# Editing a nanobody against a Paenibacillus DUF3024 protein

The target, a DUF3024 domain-containing protein from Paenibacillus: MDDFTKKRIQKIMDHYTENAVPEHVKSQIKISYKFRGNHVTLIEERQAFQSDQWVQMPVAQFRLDEKAWKVYWQDSKGKWHFIDDIEPNEDFETQLKIVDEGHNGMFWG

The starting nanobody, numbered sequentially along its chain: EVQLVESGGGLVQAGGSLRLSCVASGIDISYSSMAWYRQPPGNERDWVATINFKNIKYADSVKGRFTVSRDNAKNTLYLQMNSLEPEDTATYYCWDHWDKIWGQGTLVTVSS

Modelled complex:
């Protein structure tokens, strides 16, 4: 991924993750993201039950392939799978919106 | 250990109403992603509704008839089902998305 694209996605994800969680729950839930090559992983974090430890759960992964963003979900064994009914799209924000809206309970429950 | 216990199922006439409960232990449902699923006899488990920190969402087939809510003080998730139809006949399950835990289910039978 070129530096211009990476910086653009970083701005989008910084804004999204700062605003994804209502203020009254921010002490219990955090949303974050990670880059790895052409992959952007959206992560939900919450405190473990009766603990001060934070536990991370990947929500979705966006993969840039030939100028289009593909959306992946992670199964219970930790493997990522392409989501056939989410069309690849050059517009990252379109893909992020689909994930944000939940896609029939796939990403947020 | 996380446990989810559904109750409130039963036999109801078409057009009637029922309220299902899901009592949770081992988690704090105040901020949890919780869902209702249903499994009609001889069919696969279908998503019904979700409540999480972001929003509440419903399957198109139940929108306007079913309402999800929770009572944080009782650590209990509810499904209010109105205008019930025979195709709503199913075993209804409570789901904890984070921990990947199902409840045991409660049977709803809607007769015509």
């Amino acid at each position: 991924m070129d530096d211009f694209t990476k910086k653009r996605i970083q701005k989008i994800m910084d804004h999204y993750t700062e605003n994804a969680v209502p203020e009254h729950v921010k002490s219990q839930i955090k949303i974050s993201y990670k880059f790895r090559g052409n992959h952007v992983t959206l992560i939900e974090e919450r405190q473990a039950f009766q603990s001060d430890q934070w536990v991370q759960m990947p929500v979705a992964q966006f993969r840039l392939d030939e100028k289009a963003w593909k959306v992946y979900w992670q199964d219970s064994k930790g493997k990522w799978h392409f989501i056939d009914d989410i069309e690849p799209n050059e517009d990252f924000e379109t893909q992020l919106k689909i994930v944000d809206e939940g896609h029939n309970g796939m990403f947020w429950g | 250990e996380v446990q989810l216990v559904e109750s409130g199922g039963g036999l109801v006439q078409a057009g009637g109403s029922l309220r299902l409960s899901c009592v949770a232990s081992g988690i704090d449902i105040s901020y949890s992603s919780m869902a209702w699923y249903r499994q009609p006899p001889g069919n696969e488990r279908d998503w019904v509704a979700t409540i999480n920190f972001k929003n509440i969402k419903y399957a198109d087939s139940v929108k306007g008839r079913f309402t999800v809510s929770r009572d944080n003080a009782k650590n209990t998730l509810y499904l209010q089902m109105n205008s019930l139809e025979p195709e709503d006949t199913a075993t209804y399950y409570c789901w904890d998305h984070w921990d990947k835990i199902w409840g045991q289910g409660t049977l709803v039978t809607v007769s015509s």

Every effect described here rests on how a computer model rated the predicted interface, so structures and outcomes alike are computed rather than measured.

## Candidate 1: H97R

H97R, in the binder's CDR3, scored above the starting design. His97 had rested against the target's last residues, Trp108 and Gly109. Arg97 kept that packing and added a salt bridge to target Glu44, contact with Met57 and a hydrogen bond to the backbone of Phe107. Binder Tyr37 also gained a hydrogen bond to the Gly109 backbone. Arginine's length and charged, hydrogen-donating tip probably let it span the target's strands and terminal loop. This became the running best.

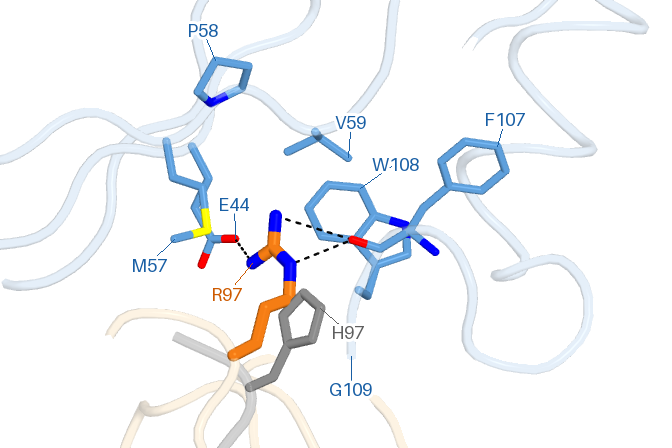
H97R with target Glu44, Met57 and Phe107 to Gly109, showing the old side chain in gray, the new in orange and target residues in blue. In every panel, a dashed line is a polar contact in that particular model; a bond that most other predictions lack is treated as absent in the text.

## Candidate 2: K57R

K57R, in CDR2, ranked worse than the running best. Binder Lys57 had lain against Glu101 in a target helix, whereas arginine hydrogen-bonded to that residue's backbone. Elsewhere, the bonds from binder Tyr37 and Arg97 to the target backbone disappeared. These losses may have outweighed the new bond, and Lys57 stayed.

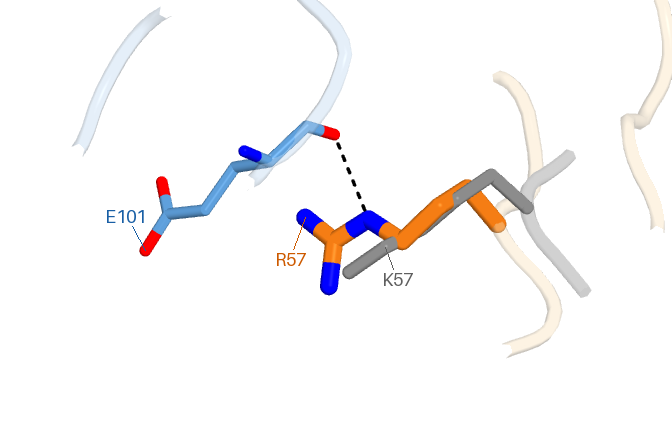
K57R beside target Glu101.

## Candidate 3: F53M

Predicted binding was reduced by F53M, also in CDR2. Binder Phe53 had filled a hydrophobic patch formed by target Val21, Ile29, Ile31 and Trp108. Methionine reached only the isoleucines. A thin, flexible chain probably covers this patch less well than a broad ring, and the edit was dropped.

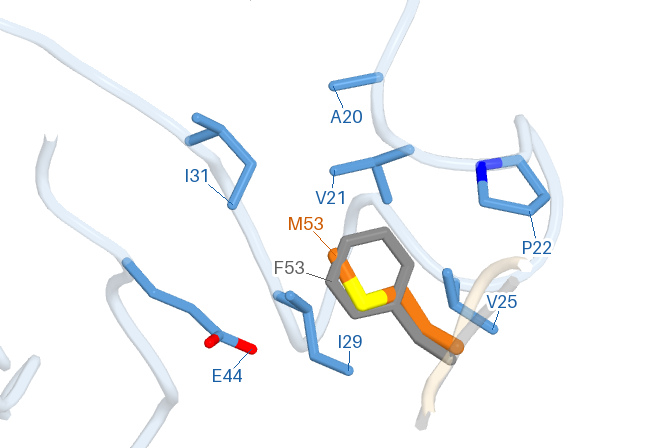
F53M among target Val21, Val25, Ile29 and Ile31.

## Candidate 4: S32A/N55G

S32A/N55G scored above the running best. In CDR1, Ser32 had hydrogen-bonded to target Arg46, while alanine made no stable contact. At CDR2 position 55, neither asparagine nor glycine steadily touched the target. The contacts therefore do not explain the gain. Glycine can ease a tight turn, but neither edit was tested alone, so neither can take the credit. Both were carried forward.

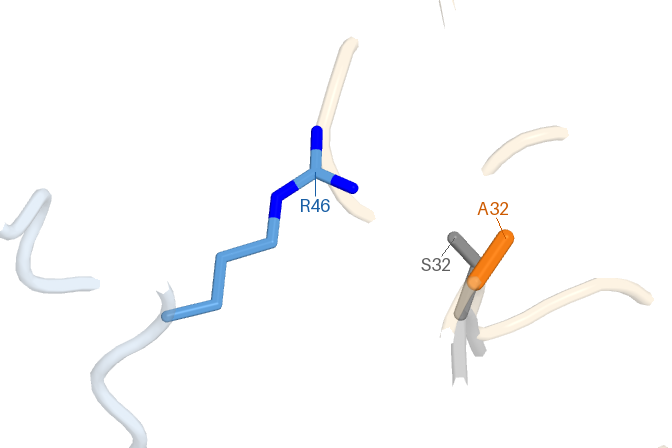
S32A beside target Arg46.

## Candidate 5: R97I/W98E

R97I/W98E ranked far worse, and the binder could no longer be placed reliably. Besides removing the Arg97 salt bridge, these CDR3 edits took away Trp98, which had spread across target Glu44, Glu45, Arg46, Val55 and Met57. Isoleucine cannot pair with a charge, and glutamate is a poor substitute for a large ring, especially near other acids. Either could have contributed, and both were discarded.

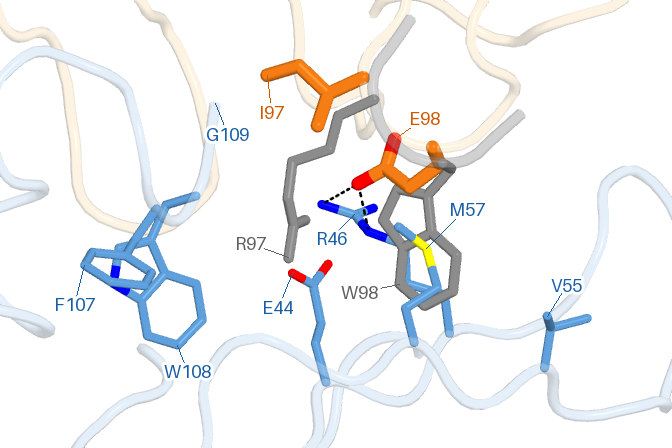
R97I/W98E with target Glu44, Arg46, Val55, Met57 and Trp108.

## Candidate 6: R97E

The charge reversal R97E was expected to reduce affinity. Binder Glu97 gave up arginine's contacts and formed a salt bridge with target Arg46 instead, and the pose shifted. Binder Tyr31 moved from target Gln28 to His24, and Asn52 picked up Glu44 and Gly109, but Ser33 and Tyr37 lost their bonds to the target backbone. The new charge pair apparently could not replace arginine's hold on the terminal loop, so Arg97 remained.

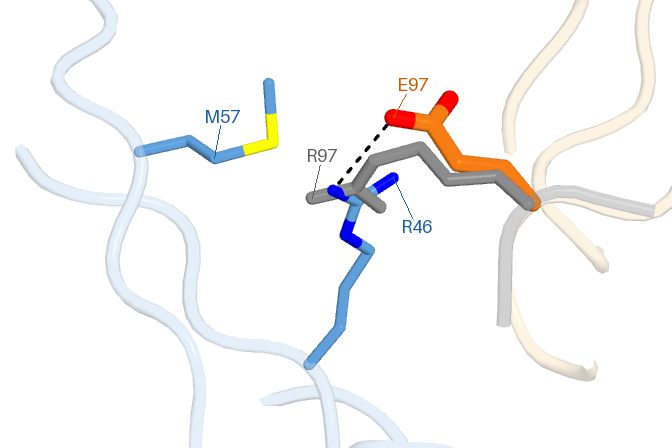
R97E with target Arg46 and Met57, the old binder laid onto the new pose.

## Candidate 7: R97K

R97K scored below the running best. Lysine still lay against target Trp108 and Gly109, but lacked the Glu44 salt bridge, the Met57 contact and the Phe107 backbone bond. Binder Ser33 also lost its bond to Trp108. Positive charge alone seems insufficient here, perhaps because arginine's longer, forked end can engage several partners at once. The edit was not kept.

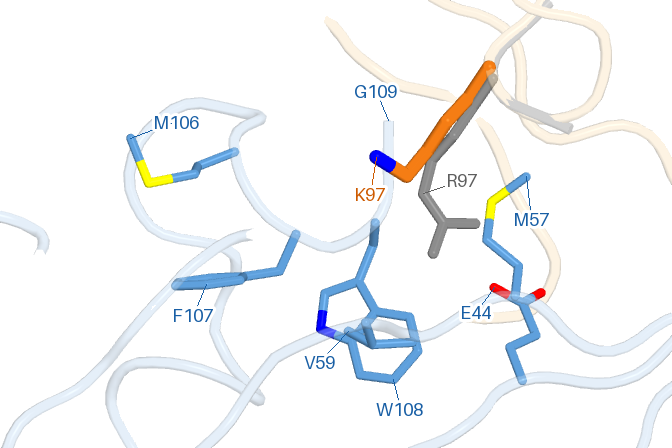
R97K with target Glu44, Met57, Phe107, Trp108 and Gly109.

## Candidate 8: I27E/K100D

I27E/K100D was expected to hurt binding and was set aside. In CDR1, Ile27 had grazed target Arg46 and Phe49, and glutamate settled against Phe49. In CDR3, a faint contact from Lys100 to target Met57 became an equally faint one from aspartate to Ser76. Binder Trp95 gained packing on Gly109 and Trp98 a backbone hydrogen bond to Arg46, while Tyr37 lost its bond to Gly109. These mixed changes offer no clear explanation.

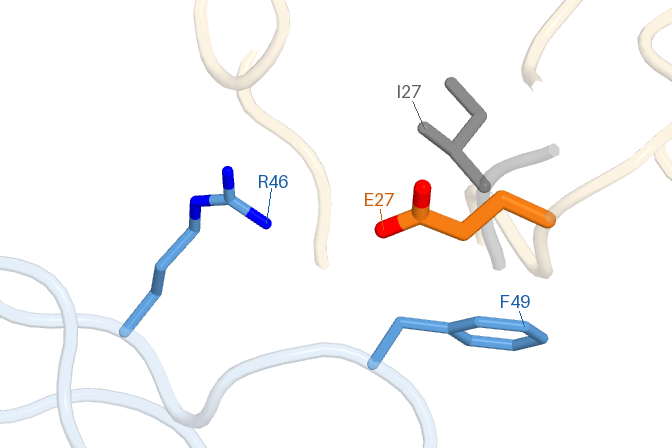
I27E beside target Arg46 and Phe49.

## Candidate 9: N52V/W98A

N52V/W98A scored far below the running best, with no trustworthy pose. Asn52, in CDR2, had hydrogen-bonded to the backbone of target Trp108, which a valine side chain cannot do. Alanine removed the Trp98 ring from the target's strands. Both designs lacking Trp98 had now lost their pose, which suggests an anchoring role, although each carried another edit. Neither change was kept.

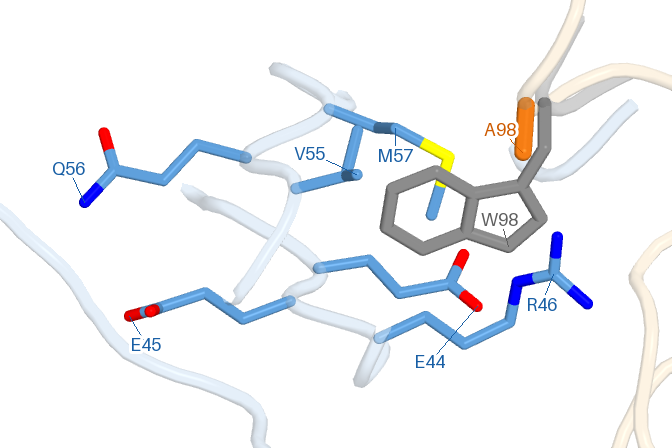
W98A with target Glu44, Glu45, Arg46, Val55 and Met57.

## Candidate 10: G26T/F53Y

With G26T/F53Y, predicted binding was essentially unchanged. Gly26, in CDR1, had only brushed target Phe49, and threonine found no lasting contact. Tyr53 kept target Ile29, exchanged Val21, Ile31 and Trp108 for Val25 and Glu44, and hydrogen-bonded to Glu44. The patch seems to tolerate another aromatic ring, with a polar bond possibly offsetting lost hydrophobic packing. The running best stayed as it was.

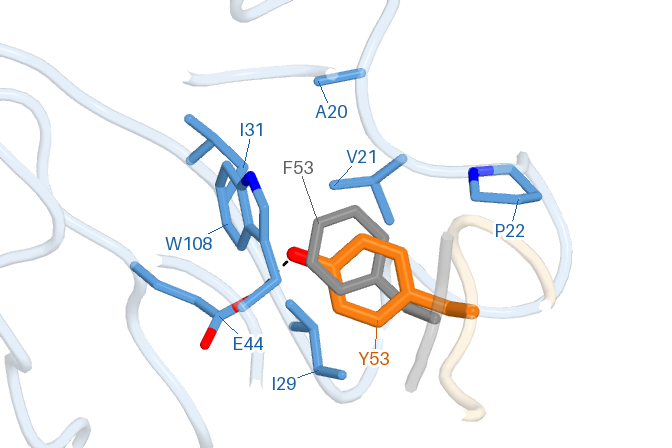
F53Y with target Val21, Ile29, Ile31, Glu44 and Trp108.

## Candidate 11: Y31F/T50N

Y31F/T50N ranked far better and became the running best. In CDR1, Phe31 lay against target Val25 and Gln28 just as tyrosine had. In CDR2, Asn50 kept threonine's packing on target Gly109 but not its hydrogen bond to that backbone. Binder Ser33 and Tyr37 lost their bonds to the target backbone too. The contacts do not account for so large a gain, which shows that tallying hydrogen bonds can mislead.

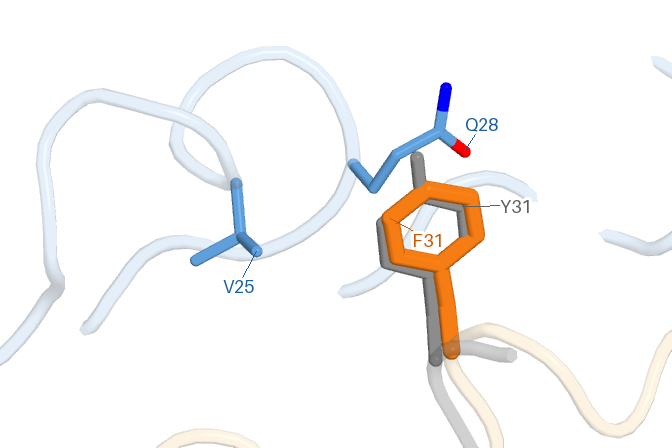
Y31F beside target Val25 and Gln28.

## Candidate 12: R97K

On this new background, R97K was expected to reduce affinity. Lysine touched target Met57 as well as Trp108 and Gly109, and binder Trp98 gained contact with Gln56. The Glu44 salt bridge and Phe107 backbone bond were again missing, which strengthens the inference that arginine's polar contacts matter. Arg97 was retained.

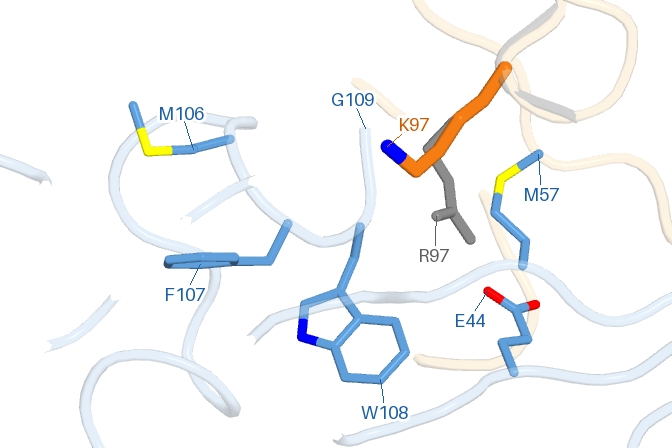
R97K among target Glu44, Met57 and Phe107 to Gly109.

## Candidate 13: F31Y

The reversion F31Y scored about level with the running best. Either ring rested on target Val25 and Gln28, and binder Trp98 additionally touched Gln56. Since the hydroxyl made little difference, the large gain from Y31F/T50N most likely came from Asn50. Phe31 stayed in place.

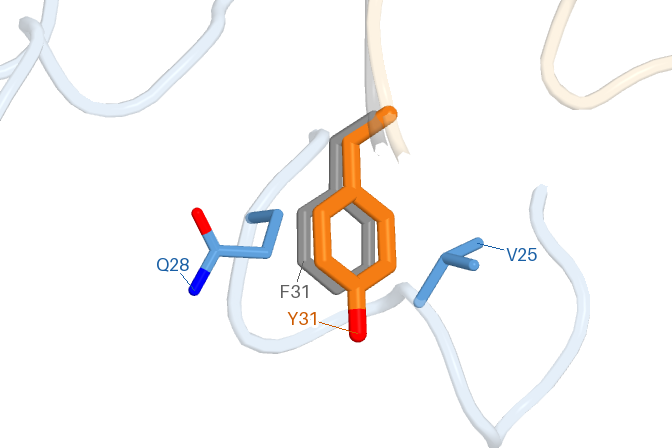
F31Y beside target Val25 and Gln28.

## Candidate 14: N50T/F53L

Predicted binding was sharply reduced by N50T/F53L, and no dependable pose emerged. These CDR2 edits removed Asn50 from target Gly109 and the Phe53 ring from its hydrophobic patch. Earlier designs had held a pose with Thr50, so the smaller, branched leucine is a plausible contributor, though it was never tested alone. Both edits were dropped.

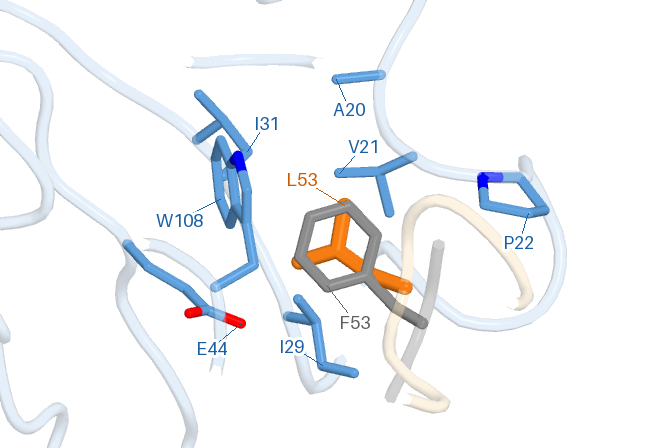
F53L with target Val21, Ile29, Ile31 and Trp108.

## Candidate 15: G26T/R97E

G26T/R97E ranked far worse than the running best. Thr26 lost glycine's slight contact with target Phe49, and Glu97 merely skimmed Arg46 and Met57, with no salt bridge. The pose shifted: binder Phe31 moved from target Gln28 to His24, Asn52 met Gly109, Lys57 met Phe107, and framework Trp47 left Asn104 and Gly105. Glu97 is the likelier cause, having already hurt alone, perhaps through repulsion from target Glu44. Neither edit was kept.

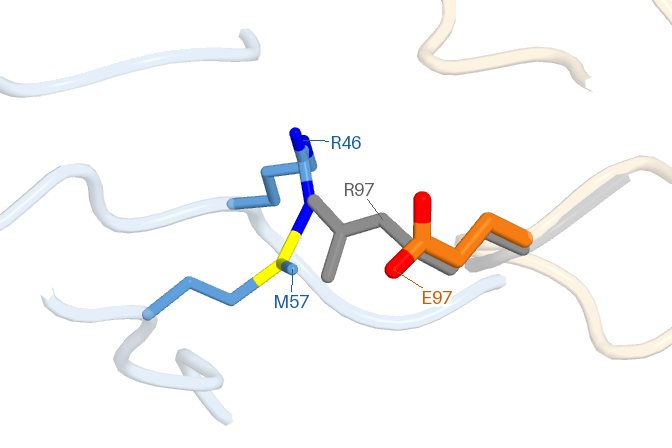
R97E near target Arg46 and Met57, with the old binder superimposed on the new pose.

## Candidate 16: S33Y/K54A

S33Y/K54A was expected to hurt greatly, leaving the binder's placement uncertain. Ser33, in CDR1, had lightly touched target Trp108, and tyrosine may be too bulky for that space. Lys54, in CDR2, had lain against target Trp108 and Asp100 and formed a salt bridge with the latter, which alanine cannot do. The two effects could not be separated, and the pair was discarded.

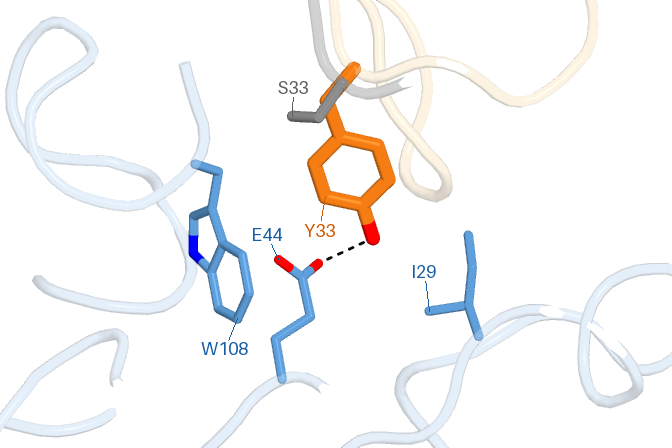
S33Y with target Ile29, Glu44 and Trp108.

## Candidate 17: G26V/F53M

G26V/F53M scored below the running best and was not adopted. Val26 made firmer contact with target Phe49 than glycine had. Met53 reached target Ile29, Ile31 and this time Trp108, but still missed Val21. The result agrees with F53M alone and again suggests a preference for a ring, although valine's share is unknown.

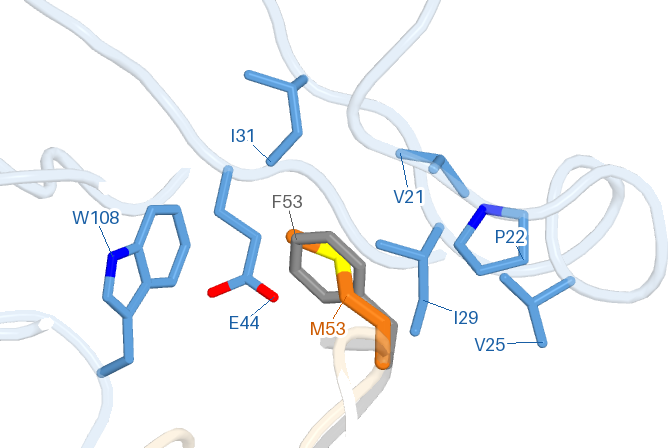
F53M with target Val21, Ile29, Ile31 and Trp108.

## The final design

The overall best was candidate 11, which carried Y31F/S32A/T50N/N55G/H97R. It ranked far better than the start, and its interface was predicted with confidence.

Final sequence: EVQLVESGGGLVQAGGSLRLSCVASGIDISFASMAWYRQPPGNERDWVANINFKGIKYADSVKGRFTVSRDNAKNTLYLQMNSLEPEDTATYYCWDRWDKIWGQGTLVTVSS

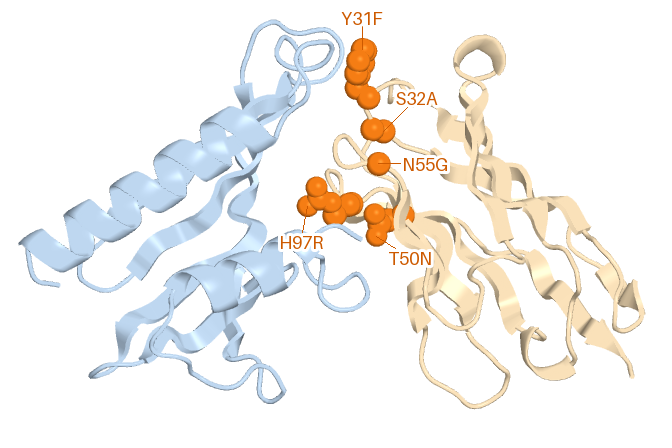
The final complex, with the target in pale blue, the binder in pale orange and side chains that differ from the start as orange spheres.

## What this target wants from a binder

The predictions favor a binder that grips the target's terminal loop and the neighboring strands together. The clearest requirement is arginine at binder position 97, pairing with target Glu44 and bonding to the Phe107 backbone. Beside it, Trp98 lays a broad ring over the strands, and Asp99 forms a salt bridge with target Arg46.

In CDR2, the predictions favor an aromatic residue at position 53 for the patch around target Ile29, and asparagine at 50 against Gly109. Binder Asn52 offers a hydrogen bond to the Trp108 backbone and Lys54 a positive charge for Asp100, though these, like Trp98, were changed only in pairs. Binder Ala35 and Trp47 add packing along the terminal loop, and either phenylalanine or tyrosine at 31 covers target Val25 and Gln28. Ala32 and Gly55 were favored together, for reasons the contacts do not reveal.

The predictions argue against histidine, lysine or glutamate at binder position 97, methionine at 53 and arginine at 57. On weaker evidence from paired edits, they also discourage replacing Trp98, Asn52 or Lys54, or putting leucine at 53 or a bulky residue at 33.